Biochemist: Let's work from a starting Fv, with heavy chain VH and light chain VL, against a head-tail connector protein from Bacillaceae. Residues are numbered sequentially along each chain.
Target: MKDDLLTLCKRQLRFEIDESDQDEDLNFLIESTKEELIKSGVEDDESKMYKRLVVLMVQKAYEGEETPKNLDKSIQALILKLKSW
Starting design: VH: DVQLQESGPSLVKPSQTLSLTCSVTGDSISLQVWSWIRKFPGNRLEYMGYVNDGGDTAYNPSLKSRISITRDTSKNQYYLDLNSVTTEDTATYYCANLARRYWGQGTLVTVSA VL: DIVLTQSPATLSVTPGNSVSLSCRASQSISDFFHWYQQKSHESPRLLIKYVDTLVSGIPSRFRGRGRGTRFRLSINSVETEDFGMYFCQQAEGNTATFGGGTKLEIK

Backbone model:
């Protein structure tokens, strides 16, 4: 069974999958991230790479200043690859 | 909705610059990545390069000294200049946005003395 | 540069039979790998994106698979509209590259 974005985000942020305390906040970040990507010219093409990008952006938004130093570079590289082919 | 149209000369002499225009209708070029691809006789495809929404470029290393891709967002057009052409540059040239699956119809450019 | 080598160069098949086309990369590729079809007098058409994701509107008889340096496109029960050129493409590097192509023709 393929994992949905909420499950992937929980795994990335190291939450237990059956823990639901953060679900509402994570779903909001997922949807706002998708809207941000559309405005930047990246459509949801239903690919694994698009999901990976959303997960990383949600991680950045959720963790704020505790975000790993190279996360921004990874996000920017992935956006470029999804746009340039 | 979105259409790409290549235009320019069909015949270029060796040592000259090949200059092509891609006109885009139905969408703005300012937020996306726009590429040139060519197909040689014998059906081999070659990716030439792109220009992105910030105006940055990336070029096939085999063409890097000869190629320039530019854009004019006010005309909704982007351009290919290929310097110092030889008969080996004879090909059908396509403008494309690969991620959005937009392709022009292609234009044959023959390089001949 | 990542070089893509497609084989065979030409593949002859009777409609109704199944075929598999190969694409080998000179370096490992993660997921930025796609398959295109090009018929005479047409622009290339995307069939499979990101190794194995079927593009909307493409028949389910097309299937992509692979990882690392070896990739394949399968066509189950080839139909007459499937004849033409097939290209693999990588977008792992700074600029894309295409394979040399496989011509699928009627036997």
């Amino acid at each position: 069974m393929k994992d949905d974005l909420l499950t992937l985000c929980k795994r990335q942020l190291r939450f237990e999958i059956d823990e639901s305390d953060q679900d509402e906040d994570l779903n909001f970040l997922i949807e706002s991230t998708k809207e941000e990507l559309i405005k930047s010219g990246v459509e949801d093409d239903e690919s694994k790479m698009y999901k990976r990008l959303v997960v990383l952006m949600v991680q950045k938004a959720y963790e704020g200043e505790e975000t790993p130093k190279n996360l921004d570079k990874s996000i920017q590289a992935l956006i470029l690859k999804l746009k340039s082919w | 909705d979105v259409q790409l149209q290549e235009s320019g000369p069909s015949l270029v002499k060796p040592s000259q610059t090949l200059s092509l225009t891609c006109s885009v209708t139905g969408d703005s070029i300012s937020l996306q990545v726009w590429s040139w691809i060519r197909k040689f006789p014998g059906n081999r495809l070659e990716y030439m390069g792109y220009v992105n929404d910030g105006g940055d470029t990336a070029y096939n290393p085999s063409l890097k000294s000869r190629i320039s891709i530019t854009r004019d967002t006010s005309k909704n057009q982007y351009y290919l200049d290929l310097n110092s052409v030889t008969t080996e540059d004879t090909a059908t040239y396509y403008c494309a946005n690969l991620a959005r699956r937009y392709w022009g119809q292609g234009t044959l450019v023959t390089v001949s003395a | 540069d990542i070089v893509l080598t497609q084989s065979p160069a030409t593949l002859s098949v009777t409609p109704g039979n199944s075929v598999s086309l190969s694409c080998r990369a000179s370096q490992s590729i993660s997921d930025f790998f796609h398959w295109y079809q090009q018929k005479s007098h047409e622009s290339p058409r995307l069939l499979i994106k990101y190794v194995d994701t079927l593009v909307s509107g493409i028949p389910s008889r097309f299937r992509g698979r692979g990882r690392g340096t070896r990739f394949r496109l399968s066509i189950n029960s080839v139909e007459t509209e499937d004849f033409g050129m097939y290209f693999c493409q990588q977008a792992e590097g700074n600029t894309a590259t295409f394979g040399g192509g496989t011509k699928l023709e009627i036997k």
How does it sit?

Structural biologist: Both chains grip the target's C-terminal end, around K81, K83 and W85, and reach a neighbouring patch from G41 to M49. W85 lies among VL residues H34, L46, K49, Y50 and A91, with L98 and A99 of VH also against it. Charge pairs surround that centre: VH D53 with the target's K83, VH R100 with E43, and VL D52 with K48. Everything here, poses and changes in binding alike, comes from computation, not from an experiment.

Biochemist: Take F32V in VL first. F32 is in CDR-L1, with its ring against the target's M49 and K81. What does valine do?

Structural biologist: It is predicted to weaken binding by a large margin, so the starting design stays the reference. The model doesn't settle on a pose it trusts, so there are no new contacts to read. The likely reason is size: valine is much smaller than phenylalanine and has no aromatic ring to cover M49 and K81.

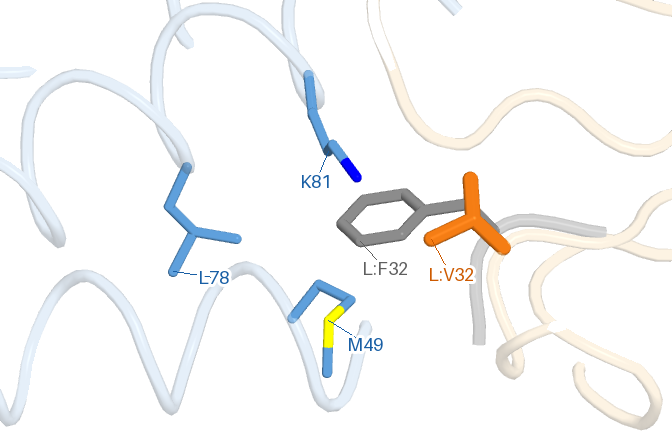
VL F32V laid onto the reference's pose, near the target's M49, L78 and K81; the old side chain is gray, the new one orange and the target's residues blue. Throughout, dashed lines are the polar contacts of just the one model drawn; the text goes by what most predictions agree on, which may be fewer bonds.

Biochemist: And F32I, at the same VL position? Isoleucine is bigger than valine, and the residue it replaces still touches M49 and K81.

Structural biologist: The predicted effect is again strongly negative, and the reference is unchanged. This variant has no trustworthy pose either. Isoleucine restores some greasy bulk but not the flat ring, so the pair of results suggests that the aromatic side chain matters here.

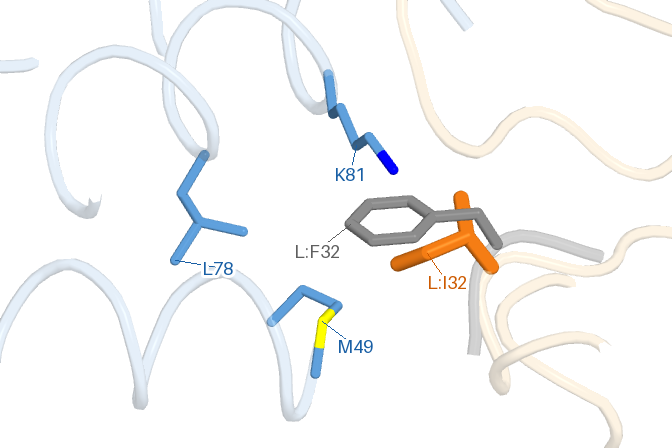
VL F32I laid onto the reference's pose, near the target's M49, L78 and K81.

Biochemist: Now E92S in CDR-L3 of VL. E92 makes a hydrogen bond from its backbone to the target's K81. Serine is smaller and uncharged.

Structural biologist: Predicted affinity increases, and this variant becomes the reference. S92 itself makes only slight contact with K81. The gains are elsewhere in VL: F32 now also reaches the target's L82, H34 hydrogen-bonds to the backbone of W85, and T53 rests on S47. Losing a negative charge beside a lysine isn't an obvious benefit, so the local contacts don't explain the result. Perhaps the smaller side chain lets the neighbouring residues settle better.

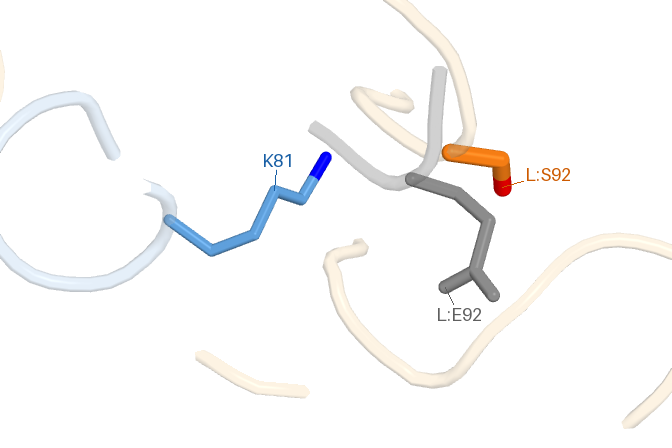
VL E92S beside the target's K81.

Biochemist: Next, three mutations together: L31R and L98P in VH, with T53E in VL. In the reference, L31 in CDR-H1 has slight contact with the target's K83, L98 in CDR-H3 packs against W85, and T53 in CDR-L2 sits on S47.

Structural biologist: The combination is expected to help, and all three mutations are carried forward. R31 hydrogen-bonds through its side chain to the backbone of the target's K39, and through its own backbone to K83. P98 keeps the packing on W85. E53 covers S47 and K48 and hydrogen-bonds to the backbone of K48. VH Q32, though unchanged, now engages G41. Some contacts are lost, including the hydrogen bond from VL H34 to W85. A negative side chain beside K48 is a plausible advantage, but nothing here separates the three contributions.

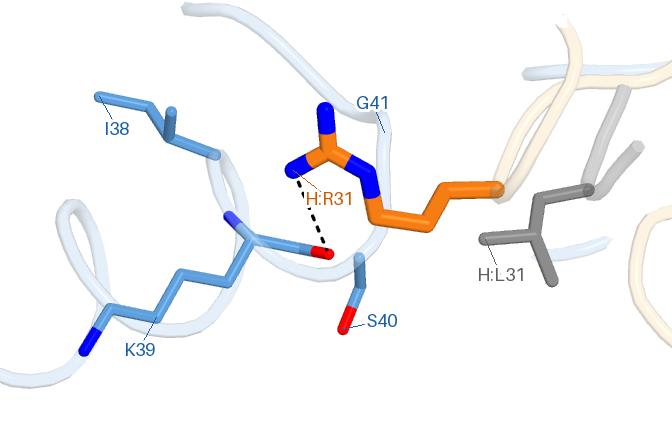
VH L31R near the target's I38, K39, S40 and G41.

Biochemist: Then K49M, Y50F and A91Y, all in VL. K49 is a framework residue that pairs with the target's D45 and packs on W85. Y50, in CDR-L2, covers S47, M49 and W85, and its backbone hydrogen-bonds to K48. A91, in CDR-L3, lies against W85.

Structural biologist: Predicted affinity drops sharply, so the reference stays put. M49 still packs on S47 and W85, but uncharged methionine cannot keep the salt bridge to D45. F50 holds most of the tyrosine's packing and adds L82, while Y91 moves to S84. The whole pose shifts, and VH R31 loses its hydrogen bonds to K39 and K83. The lost charge pair is a reasonable suspect, but the three mutations can't be told apart here.

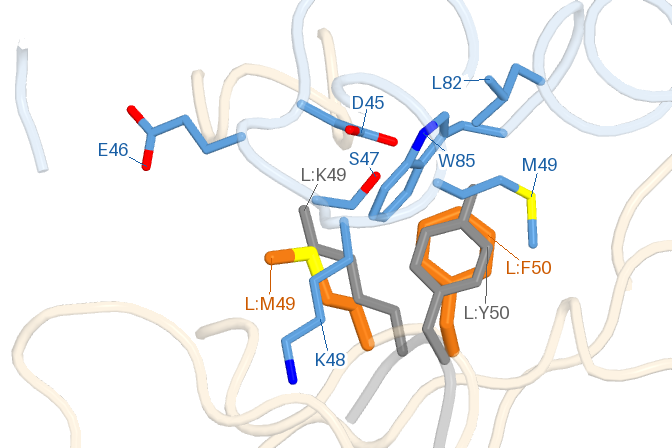
VL K49M and Y50F near the target's D45, E46, S47, K48, M49, L82 and W85.

Biochemist: What about G93D in CDR-L3 of VL? The glycine's backbone hydrogen-bonds to the target's K81, and aspartate would put a negative charge near that lysine.

Structural biologist: It is predicted to weaken binding greatly, and the reference is kept. D93 makes no lasting contact with the target, and nearby Q89 and A91 lose contacts with W85. Opposite charge alone evidently doesn't rescue the site in the model. Glycine has no side chain, so the added bulk may disturb this tight stretch.

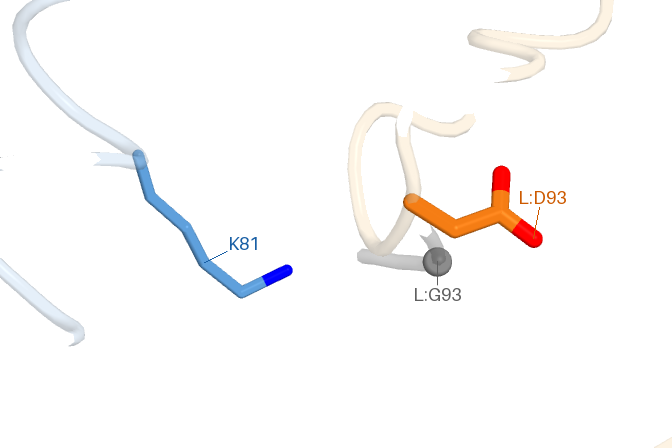
VL G93D beside the target's K81.

Biochemist: Another trio: D53E and P98N in VH, plus E53D in VL. VH D53 forms a salt bridge with the target's K83, P98 packs on W85, and VL E53 holds S47 and K48.

Structural biologist: The predicted effect is strongly negative, and none of the three is adopted. VL D53 keeps the contacts of the glutamate it replaces. In VH, E53 gives up the salt bridge for a faint touch on S40, and N98 has only weak contacts, W85 included. The pose shifts too, and the hydrogen bonds from VH R31 and Q32 disappear. The visible damage is on the VH side, perhaps because polar asparagine suits W85 less well than proline, though the mutations were not separated.

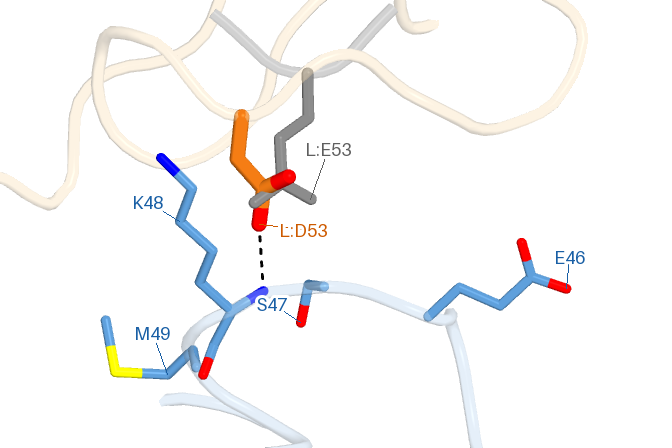
VL E53D near the target's E46, S47, K48 and M49.

Biochemist: Let's isolate that VL position with E53R. The glutamate packs on S47 and K48 and hydrogen-bonds to the backbone of K48.

Structural biologist: This one is expected to hurt badly, leaving the reference as it was. The model gives no reliable pose. Charge offers a simple explanation: arginine puts a positive group next to the target's K48, where like charges repel.

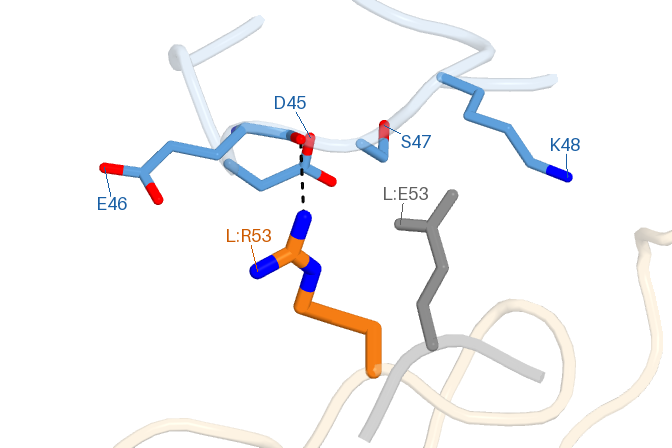
VL E53R laid near the target's D45, E46, S47 and K48.

Biochemist: On to N52T in CDR-H2 of VH. N52 only grazes the target's L80.

Structural biologist: Predicted affinity increases, so T52 joins the reference. Threonine makes the same slight contact with L80. What changes is nearby: VH Y50 now packs on L80, and VL D31 packs on K48. Threonine is less polar than asparagine, which may suit a spot beside leucine, but its own contacts don't account for the gain.

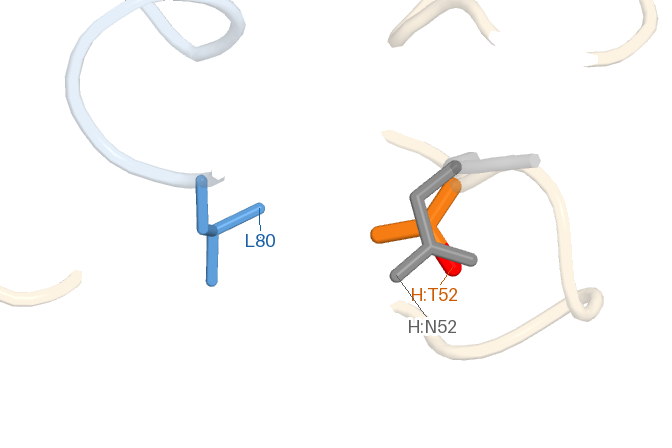
VH N52T beside the target's L80.

Biochemist: N97H in CDR-H3 of VH, then. N97 has just a light contact with the target's K83.

Structural biologist: Binding is predicted to weaken a great deal, and the reference doesn't change. H97 has no steady contact with the target. Losing so slight a touch can't explain so large a drop. Histidine's larger ring may disturb the loop, but the contacts don't show that.

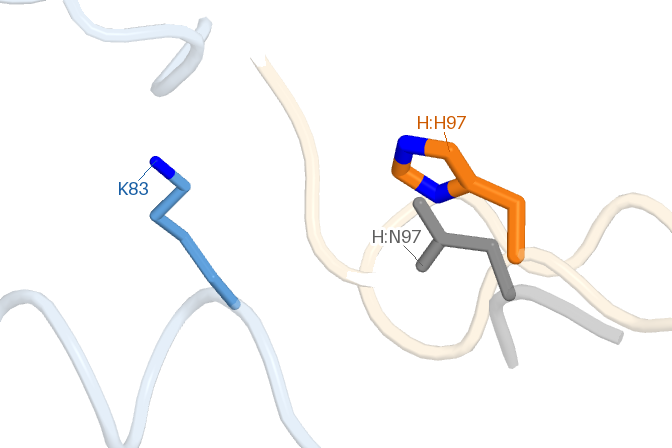
VH N97H near the target's K83.

Biochemist: Now Y50F alone in VL. The tyrosine packs on the target's S47, M49 and W85, with a backbone hydrogen bond to K48.

Structural biologist: Predicted affinity is essentially unchanged, and the reference keeps its tyrosine. F50 covers the same three residues and adds L82, though the backbone hydrogen bond to K48 is no longer seen. The ring seems to matter more than the hydroxyl. This also makes Y50F an unlikely main cause of the earlier loss alongside K49M and A91Y.

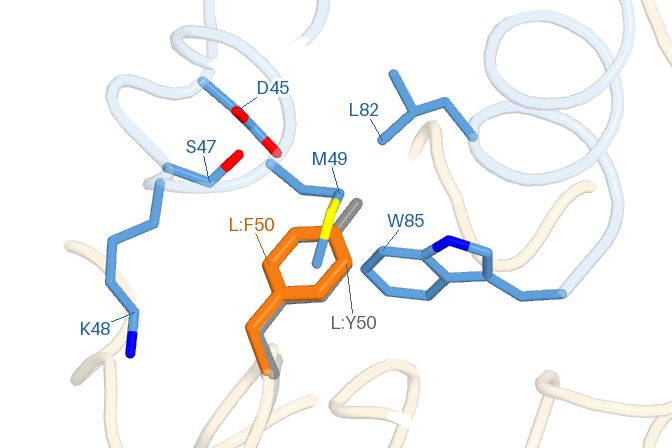
VL Y50F near the target's D45, S47, K48, M49, L82 and W85.

Biochemist: Three in CDR-H3 of VH: N97R, A99F and R100M. N97 lightly touches the target's K83, A99 packs on K83 and W85, and R100 forms a salt bridge with E43.

Structural biologist: The combination is predicted to weaken binding severely, so the reference stands. R97 only brushes E43, while F99 and M100 both pack on W85. VH Y50 loses L80 and S84, and R31 loses its backbone hydrogen bond to K83. Methionine has no charge to pair with E43, a likely part of the loss, but the shares can't be divided.

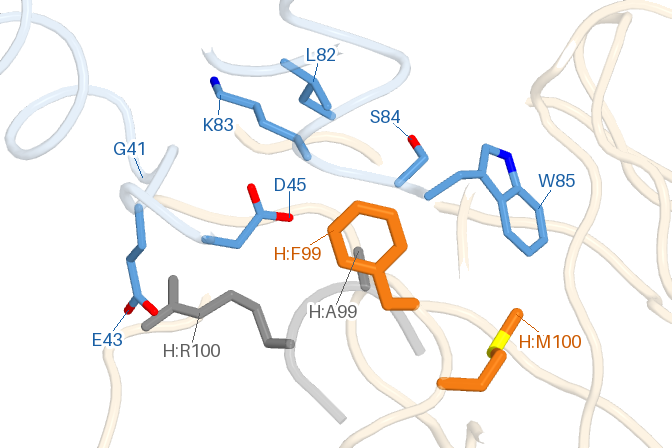
VH A99F and R100M near the target's G41, E43, D45, L82, K83, S84 and W85.

Biochemist: And D31R, S92G and A96Y in VL? D31 pairs with the target's K48 and packs on M49, S92 hydrogen-bonds to K81 through its backbone, and A96 lightly touches W85.

Structural biologist: It is expected to hurt, though less drastically than the last trio, and the reference is retained. Y96 gains a hydrogen bond to S84 and packs on S84 and W85, and G92 keeps the backbone bond to K81. But R31 holds only M49. Swapping a negative residue for a positive one beside K48 probably costs more than the tyrosine returns, although the mutations came together.

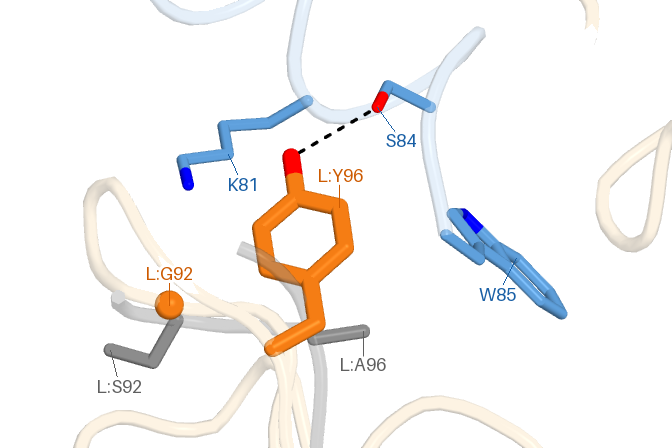
VL A96Y and S92G near the target's K81, S84 and W85.

Biochemist: Back to VH position 98, with P98E. The proline packs on the target's W85.

Structural biologist: The predicted effect is negative and large, so proline remains in the reference. No dependable pose emerges. A charged glutamate is a likely mismatch for a spot that packs against an aromatic ring.

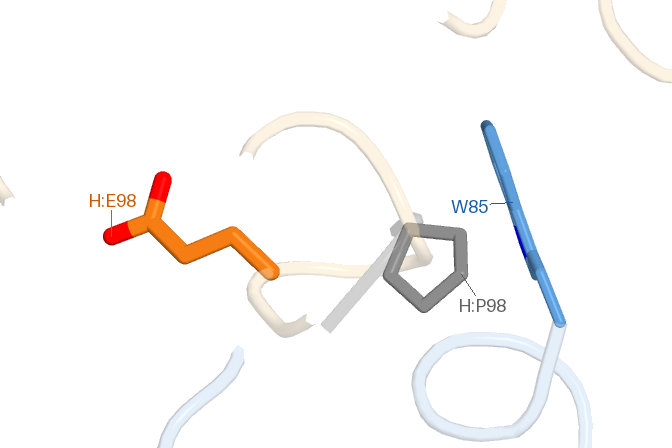
VH P98E laid onto the reference's pose, near the target's W85.

Biochemist: And S92M in VL, where the serine's backbone bonds to the target's K81?

Structural biologist: It is predicted to weaken binding heavily, and the reference keeps serine. Again the model finds no pose it can stand behind. Methionine is longer and greasier than serine, probably a poor fit beside a lysine.

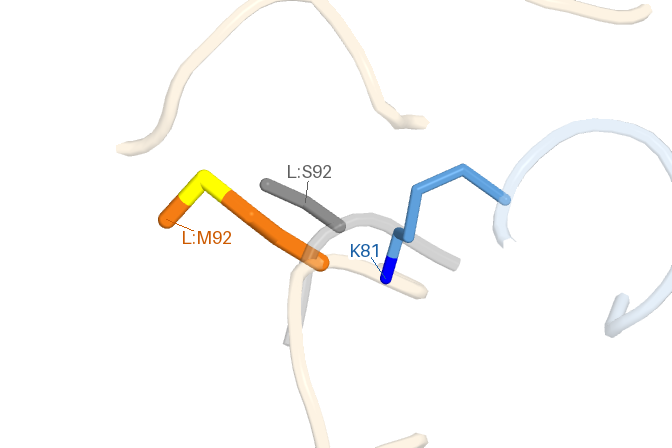
VL S92M laid onto the reference's pose, near the target's K81.

Biochemist: So which design comes out on top?

Structural biologist: The reference with L31R, N52T and L98P in VH, plus T53E and E92S in VL. It is predicted to bind far better than the starting design.
Final design: VH: DVQLQESGPSLVKPSQTLSLTCSVTGDSISRQVWSWIRKFPGNRLEYMGYVTDGGDTAYNPSLKSRISITRDTSKNQYYLDLNSVTTEDTATYYCANPARRYWGQGTLVTVSA VL: DIVLTQSPATLSVTPGNSVSLSCRASQSISDFFHWYQQKSHESPRLLIKYVDELVSGIPSRFRGRGRGTRFRLSINSVETEDFGMYFCQQASGNTATFGGGTKLEIK

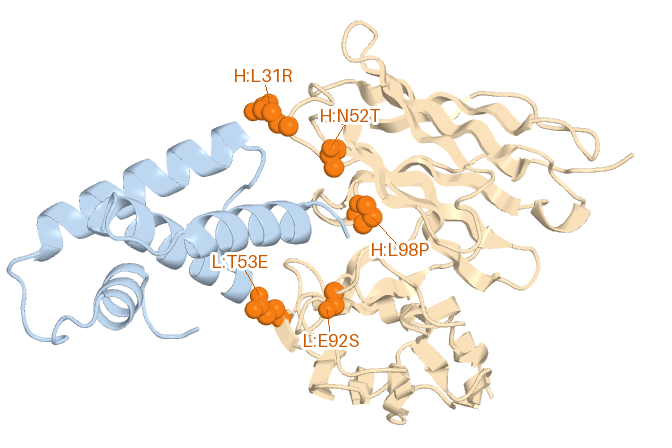
The whole final complex, with the target in pale blue, the binder in pale orange, and the side chains that differ from the start as orange spheres.

Biochemist: What does this target want from a binder?

Structural biologist: The predictions favor an aromatic floor in VL. Position 32 needs phenylalanine rather than valine or isoleucine, and position 50 accepts tyrosine or phenylalanine. Around W85, VH 98 favors a nonpolar residue: proline serves well, glutamate fails, and asparagine does poorly in company.

Charge should complement the target. Near K48, VL 53 favors glutamate and rejects arginine, and VL 31 probably prefers aspartate. VL K49 facing D45 and VH R100 facing E43 look worth keeping, though both were changed only in combinations.

Near K81, VL 92 favors small, polar serine over glutamate or methionine, and VL G93 is best left bare, at least of aspartate. In VH, threonine at 52 helps, arginine at 31 arrived in a helpful trio, and N97 is best left alone for reasons the contacts don't reveal. The things to avoid are like charges beside K48, polar groups against W85, and added bulk in the tight CDR-L3 stretch by K81.